Side-chain swaps in an antibody Fv against an archaeal DNA polymerase beta subunit

The starting design was an antibody Fv, modelled with loops from both VH and VL resting on an archaeal DNA polymerase beta subunit.

Target: MIELARSWVSSLGFEVSAFLVGSYARGDFNLWSDVDIVLVSDVFSGNPLKRLENLDPPPGFQVIPLTVSEFRRLVEKRNPLAMEALEHGVVLRDDLRIRGGV

Starting design: VH: QVQLVQSGAEVKKPGASVKVSCKASGYTRTLGTINWMRQAPGQGLEWMGWILEINGATKYADKFQGRVTFTLDTSISTAYMELSRLRSDDTAVYYCARNGGKDLAFDYWGQGTLVTVSS VL: DVVMTQSPLSLPVTLGQPASISCRSSQSLVNGNGDNMLHWYLQKPGQSPQLLIYKVSNRFSGVPDRFSGSGSGTDFTLKISRVEAEDVGVYYCMQSVQSPRTFGQGTKLEIK

Predicted starting complex, target first:
């Protein structure tokens, strides 16, 4: 599962940070849903549907495409999805150093 | 077979513009970018920016901001680089290269286009 | 901008002998997930550059196993275990950790 998401994210030819989120955003006890990928990049413009048209992620993943400024605003508002991406989600790729280097 | 084919050599005067084409073939899915580099005679490589193949989003190196424009014609799978207000130090070989899945490395390169700017 | 510094700039090598090229960066090339975003290219005489190694140590398709890369952070090395005539050309390192992408000055490998 994580390897499939990592492989797809690695195929993106632009600067991106990507975090696997899902059960953590809704609690990890019993809440199951599709696995969500929060994708942060300044290549995105327009509404989210336009951003998604050509991404075509692997089956079973939902992509949430955000600009850097949108992600920052969601963090400022303590949006649960953005906070999971920032604090707890699995880091798939982090070109923008949102979580920082090691 | 991934292939990037560029337009032929150009000779220009200072103050003019040049438009170099880069036709891509041999792959069916592009979440990648076409990157532009140049190499002055006897010099190293300099990155100019990229264009996203699917929707035409661009990133320009600050040095070229305001002088370079990348465009895309998806109907013929061709990317373009236009450099304006040419000066003699713009004389270089211009390359396009694909970034298509090697974590921002450039896996396939065009053959290069010599642009000569002489007064 | 990240400054990439290669050494040596000129590398004459006897055929069949090993070669080593150093690449140093002015700042860390480690991205937010711990990958070192350092790549190597070869430009053979009269040709465009070609990818040899991406992310420090991953050989691109068709690249012989005599080429290897190592390093982390700010110090990186490309090694050729036994130089062949077809290895002649200029080797460039490049960072992709941030914009603008920047290249080293190049290392010209020649057979002496």
């Amino acid at each position: 599962m994580i390897e499939l998401a990592r492989s797809w994210v690695s195929s993106l030819g632009f600067e991106v940070s990507a975090f696997l989120v899902g059960s953590y955003a809704r609690g990890d006890f019993n809440l199951w849903s599709d696995v969500d990928i929060v994708l942060v990049s300044d290549v995105f413009s327009g509404n989210p549907l336009k951003r998604l048209e050509n991404l075509d992620p692997p089956p079973g993943f939902q992509v949430i495409p955000l600009t850097v400024s949108e992600f920052r605003r969601l963090v400022e508002k303590r949006n649960p999805l953005a906070m999971e991406a920032l604090e707890h989600g699995v880091v798939l790729r982090d070109d923008l150093r949102i979580r920082g280097g090691v | 077979q991934v292939q990037l084919v560029q337009s032929g050599a150009e000779v220009k005067k200072p103050g003019a513009s040049v438009k170099v084409s880069c036709k891509a073939s041999g792959y069916t899915r592009t979440l990648g970018t076409i990157n532009w580099m140049r190499q002055a005679p006897g010099q190293g490589l300099e990155w100019m920016g990229w264009i996203l193949e699917i929707n035409g989003a661009t990133k320009y190196a600050d040095k070229f901001q305001g002088r370079v424009t990348f465009t895309l014609d998806t109907s013929i799978s061709t990317a373009y680089m236009e450099l304006s207000r040419l000066r003699s130090d713009d004389t270089a070989v211009y390359y396009c290269a694909r970034n298509g899945g090697k974590d921002l490395a450039f896996d396939y390169w065009g053959q290069g286009t010599l642009v000569t700017v002489s007064s | 901008d990240v400054v990439m510094t290669q050494s040596p700039l000129s590398l004459p090598v006897t055929l069949g002998q090993p070669a080593s090229i150093s690449c140093r960066s002015s700042q860390s090339l480690v991205n937010g997930n711990g990958d070192n975003m350092l790549h190597w290219y070869l430009q053979k005489p009269g040709q465009s550059p070609q990818l040899l190694i991406y992310k420090v140590s991953n050989r691109f398709s068709g690249v012989p196993d005599r080429f290897s890369g190592s390093g982390s952070g700010t110090d990186f090395t490309l090694k050729i275990s036994r130089v062949e005539a077809e290895d002649v050309g200029v080797y460039y390192c490049m960072q992709s950790v941030q914009s603008p992408r920047t290249f080293g000055q190049g290392t010209k490998l020649e057979i002496k």

All structures and outcomes were computed by structure prediction, and none was measured. Numbering runs sequentially along each chain; binder residues are marked VH or VL, and unmarked residues are the target's.

VH gathered around the target loop at L12, G13 and F14, with VH L31, VH T33 and VH N99 all hydrogen-bonded to the G13 backbone. The first VL loop lay along R93, D94 and R97, while VL R101 formed a salt bridge with E15. This design served as the initial running best.

The first mutant combined VH L31V/VL V97L. VH L31 had nestled against L12 and L55, while VL V97 had only grazed D95 and R97. In this variant, the predicted bond with the target was about as strong as in the running best, so neither swap was kept. The smaller VH valine retained the packing and backbone bond, and the VL leucine remained peripheral, although VL S28 lost a backbone bond to R97.

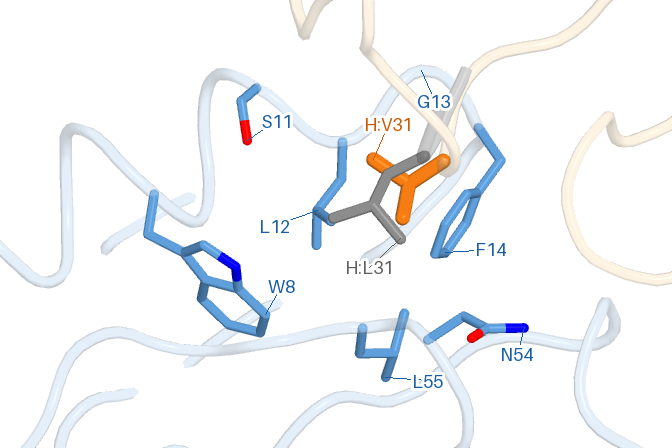
VH L31V beside L12, G13 and L55, with the old side chain gray, the new one orange and target residues blue. Only one of the repeated predictions is pictured each time, with dashes for its possible hydrogen bonds; the text counts only contacts that most of the models share.

VH N99V/VL V30Q replaced an asparagine bonded to G13 and a valine whose backbone bonded to R97. Per the model, the pair probably enhanced recognition of the target, and it became the running best. VH V99 gave up the hydrogen bond but still lay against G13, and VL Q30 kept the backbone bond. VH T33 gained packing with G13 and VH W50 with F14, while VH D103 bonded to S10. A closer fit around the loop may have helped, though neither swap was tested alone.

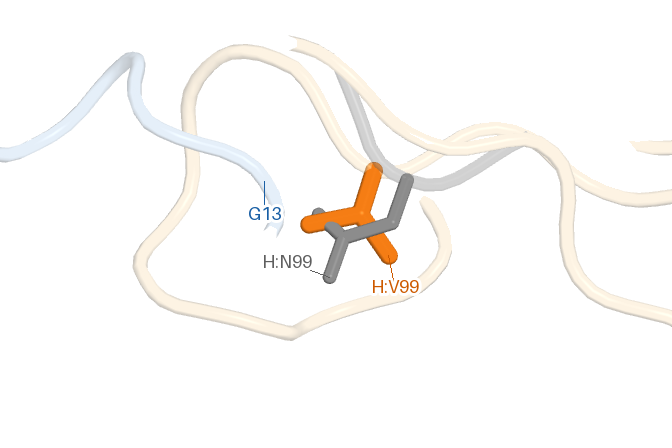
VH N99V beside target G13.

VL G32K put a lysine where glycine had made a backbone-to-backbone hydrogen bond with D94. The predicted call: far worse, and the glycine stayed. The model could no longer place the binder reliably. Glycine permits tight approaches and unusual backbone angles, either of which this loop may have needed.

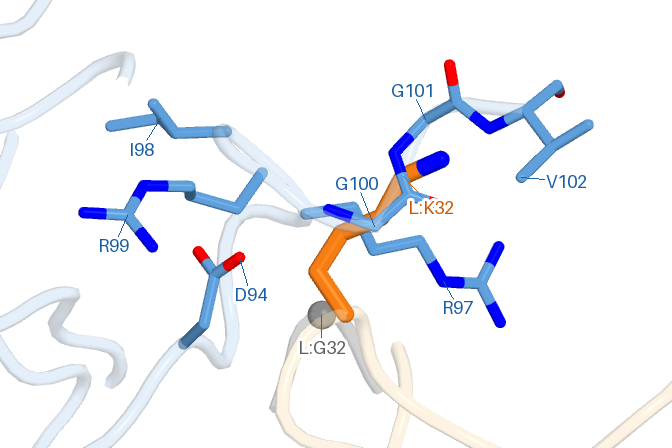
VL G32K laid onto the earlier design's pose, near target D94, R97 and G100.

VL M37R/R101N changed a methionine that had brushed D95 and the arginine paired with E15. The binder carrying these swaps roughly matched the running best in predicted binding and was set aside. VL N101 lost the E15 salt bridge, while VL R37 made one with D95, at the price of approaching the like-charged R93. VL N31 also bonded to D95. Gains and losses may have cancelled, or each may have mattered little.

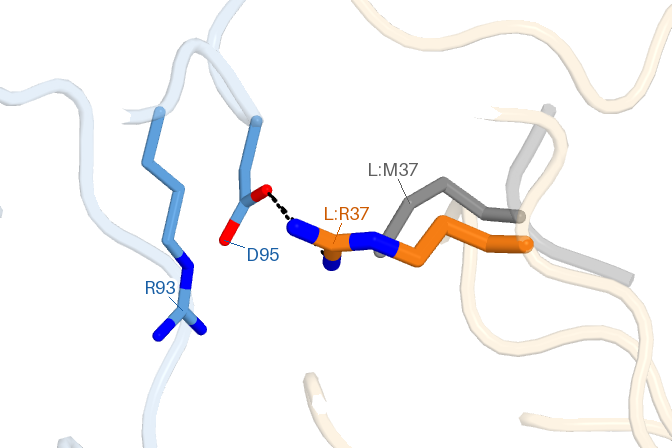
VL M37R beside target R93 and D95.

VL R101H altered the partner of E15 on its own. In this variant, the modelled bond with the target was about as strong as in the running best, which stood unchanged. Histidine only skimmed E15, suggesting that the salt bridge was dispensable. Such pairs often add little because both charges are also well accommodated by water.

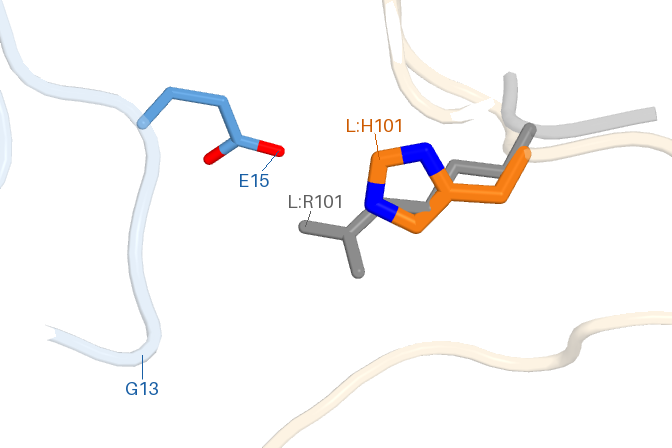
VL R101H beside target G13 and E15.

VH G101Y/L104I replaced a glycine lightly touching S10 and S11 and a leucine resting on F14. Per the model, the pair probably impaired recognition, and it was dropped. The binder took a different pose, with VH Y101 hydrogen-bonded to D42 and VH I104 lacking any lasting contact. Either the added bulk or the altered branching could have dislodged it.

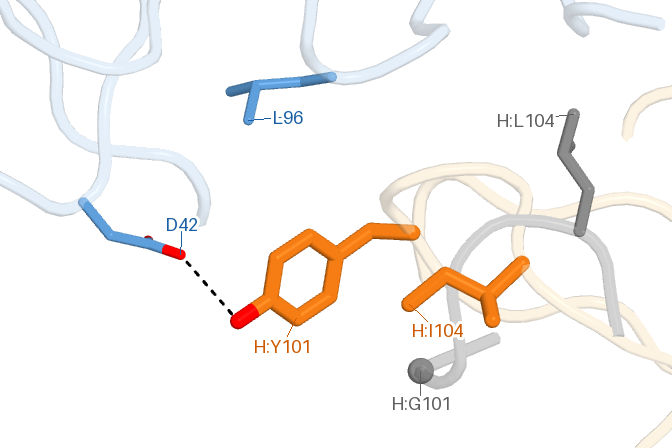
VH G101Y/L104I near target D42 and L96, with the old binder laid onto the new pose.

VH T33S/VL N31K changed a threonine that had bonded to and packed against G13, and an asparagine lying against D94. The computed call: far worse, so neither swap was retained. No dependable pose emerged. Losing the threonine methyl or adding a long, charged side chain might have been responsible, but their effects could not be separated.

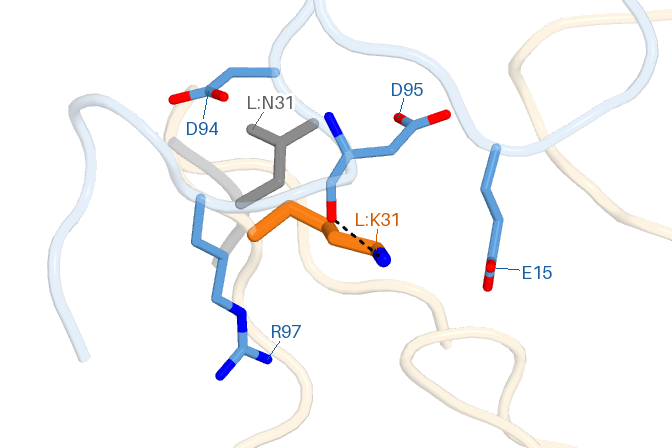
VL N31K near target D94, D95 and R97.

VH T33N exchanged only that threonine at G13. The binder carrying it about equalled the running best in predicted binding and was not adopted. Asparagine preserved the G13 hydrogen bond, but the pose shifted. VH L31 lost its hold on L12, G13 and L55, while VH L52 gained V43 and VH I54 gained F14 and a backbone bond to N54. The second VH loop apparently compensated for the first.

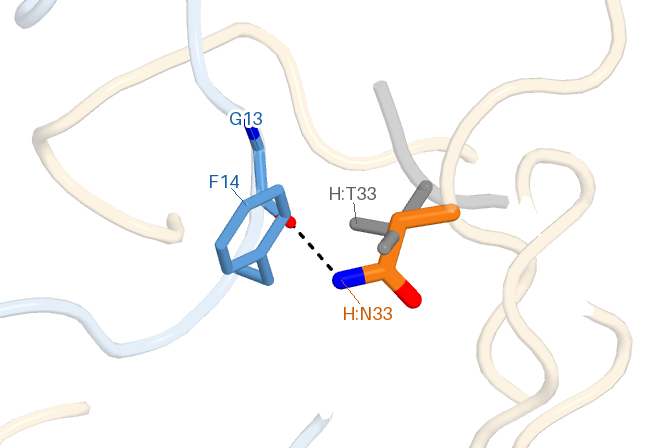
VH T33N beside target G13 and F14.

VH G100E/VL N33D replaced a glycine grazing S11 and an asparagine then packed against V91 and R93. In this variant, the predicted bond with the target was stronger, making it the running best. VH E100 still scarcely reached S11. VL D33 lay against R93 and D94 and bonded to the D94 backbone, despite the like charge of nearby D95. VH K102 took over from VH D103 at S10, bonding backbone to backbone, and also packed against R93. Added negative charge may have suited the surroundings of R93, but the gain belonged to the pair.

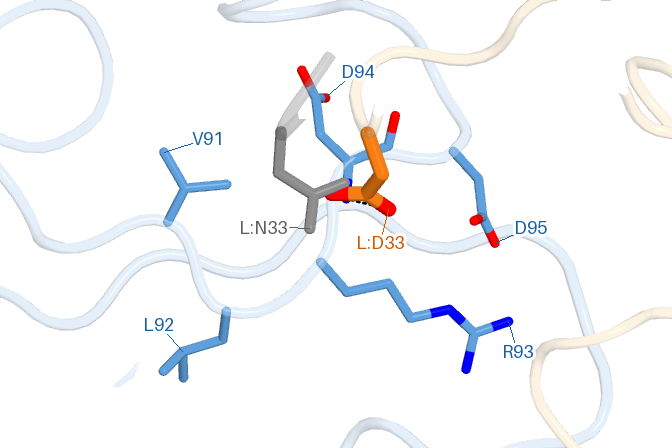
VL N33D beside target V91, R93, D94 and D95.

VH G101Y was then made alone, at a glycine that had skimmed the stretch from S10 to G13. Per the model, it probably impaired recognition severely, and it was rejected. The tyrosine pressed against S10 and the pose shifted, suggesting that there was too little room for a ring.

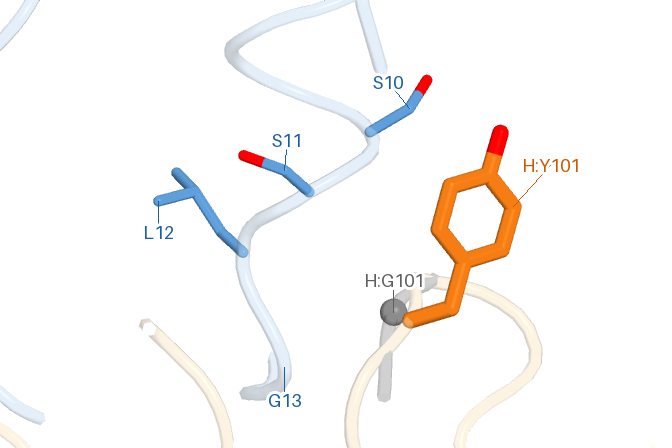
VH G101Y beside target S10, S11, L12 and G13.

VH I54P/A57S changed an isoleucine resting on N54 and an alanine just reaching V43. The predicted call: no real difference, and the running best stood. Proline kept the N54 contact, while serine packed against V43 and bonded to its backbone. The first VH loop gained contacts too, so a busier interface was not necessarily a better one.

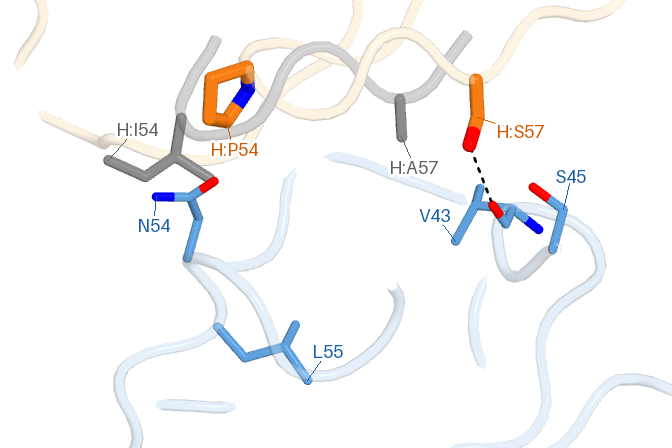
VH I54P/A57S near target V43, N54 and L55.

VL S99T added a methyl group to a serine hydrogen-bonded to E15. The binder carrying it outperformed the running best in predicted binding and took its place. Threonine itself hardly touched E15, but VH R29 gained a bond to the D56 backbone, VH I54 met F14, and the VL Q30 backbone bonded to R97. The local contacts did not explain the gain, which may have come from small adjustments across the interface.

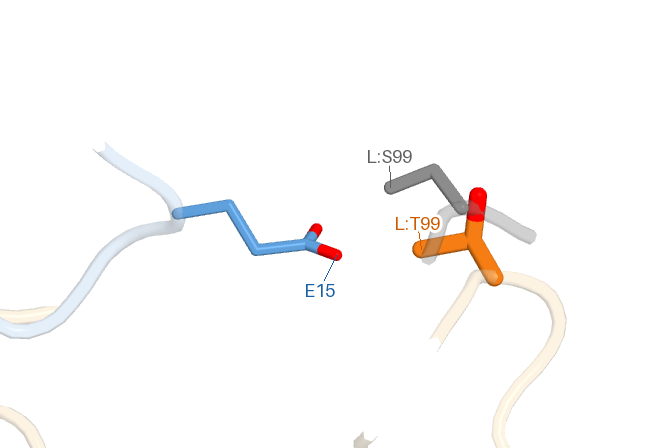
VL S99T beside target E15.

VH G101Y/VL R101H combined swaps at the glycine near S10 and the arginine bridging to E15. In this variant, the expected bond with the target was weaker than in the running best, and both were discarded. Tyrosine again lay against S10. The histidine and VH W50 bonded to E15, but VH R29 lost D56, VH L52 lost V43 and VH I54 lost F14. Given the earlier single swaps, tyrosine was the likelier cause.

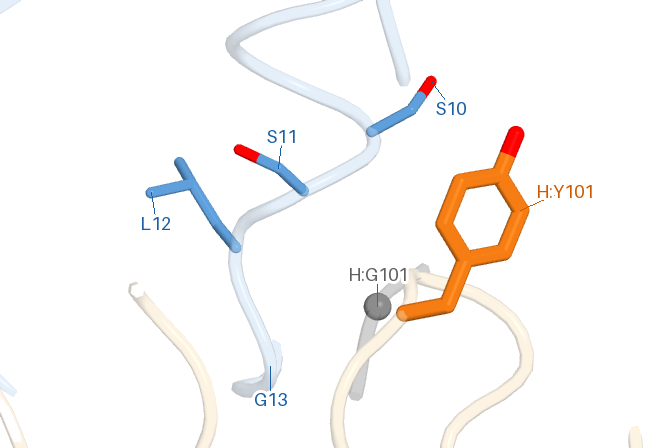
VH G101Y near target S10 through G13.

VH R29S shortened the arginine bonded to the D56 backbone. Per the model, it probably impaired recognition, so arginine was retained. Serine made no persistent contact, presumably because it could not span the gap.

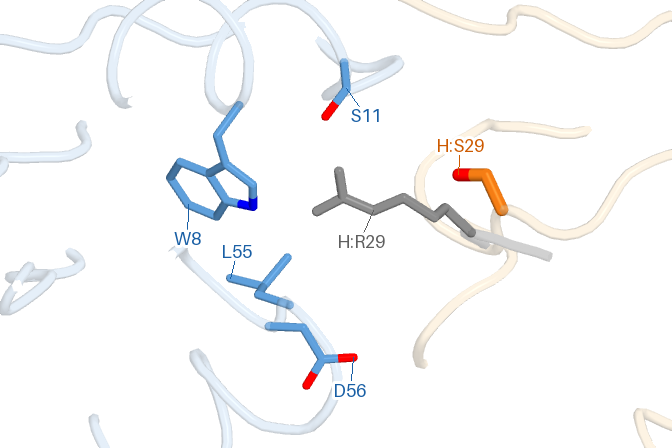
VH R29S near target W8, S11, L55 and D56.

VH V99T/K102Y changed the valine against G13 and the lysine that had bonded through its backbone to S10 and packed against S10 and R93. The predicted call: far worse, leaving the running best in place. The model found no trustworthy placement. A hydroxyl at a nonpolar contact, a rigid ring replacing a flexible chain, or both may have disturbed the third VH loop.

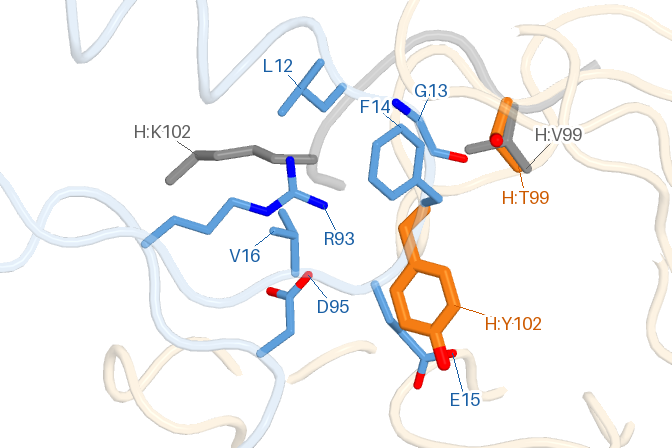
VH V99T/K102Y laid onto the earlier design's pose, near target G13, F14 and R93.

The best design overall carried VH N99V/G100E and VL V30Q/N33D/S99T. It was predicted to bind far better than the start, with a confidently modelled interface.

Final design: VH: QVQLVQSGAEVKKPGASVKVSCKASGYTRTLGTINWMRQAPGQGLEWMGWILEINGATKYADKFQGRVTFTLDTSISTAYMELSRLRSDDTAVYYCARVEGKDLAFDYWGQGTLVTVSS VL: DVVMTQSPLSLPVTLGQPASISCRSSQSLQNGDGDNMLHWYLQKPGQSPQLLIYKVSNRFSGVPDRFSGSGSGTDFTLKISRVEAEDVGVYYCMQSVQTPRTFGQGTKLEIK

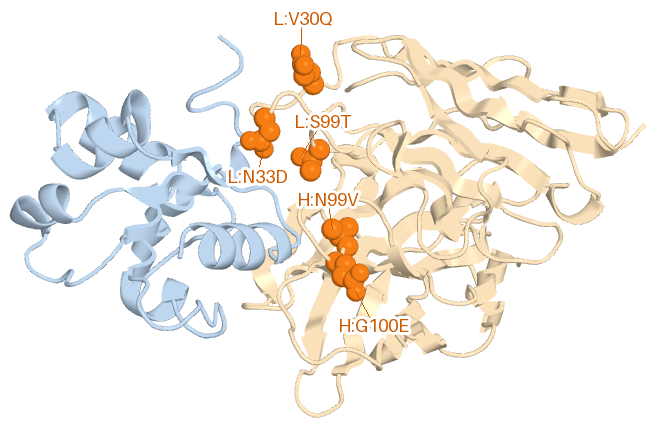
The whole final complex, with the target pale blue, the binder pale orange and side chains that differ from the start as orange spheres.

The predictions favored a close, largely nonpolar fit around L12, G13, F14 and neighboring V43 and L55, supplied by VH L31, VH W50, VH L52, VH I54, VH V99 and VH L104. They also favored hydrogen bonds to the target's backbone: from threonine or asparagine at VH 33 to G13, from a long arginine at VH 29 to D56, and from the main chain of VH K102 to S10. Along R93, D94 and R97, the preferred loop had glycine at VL 32, with glutamine at VL 30 and aspartate at VL 33, although those two, like VH V99 and VH E100, arrived only in paired swaps. Near E15, threonine was preferred to serine at VL 99, and the VL R101 salt bridge appeared optional.

The predictions argued most clearly against replacing glycine with tyrosine at VH 101 or lysine at VL 32, and also against shortening VH R29 to serine. VH T33S/VL N31K and VH V99T/K102Y were combinations to avoid, with the share of each swap unresolved.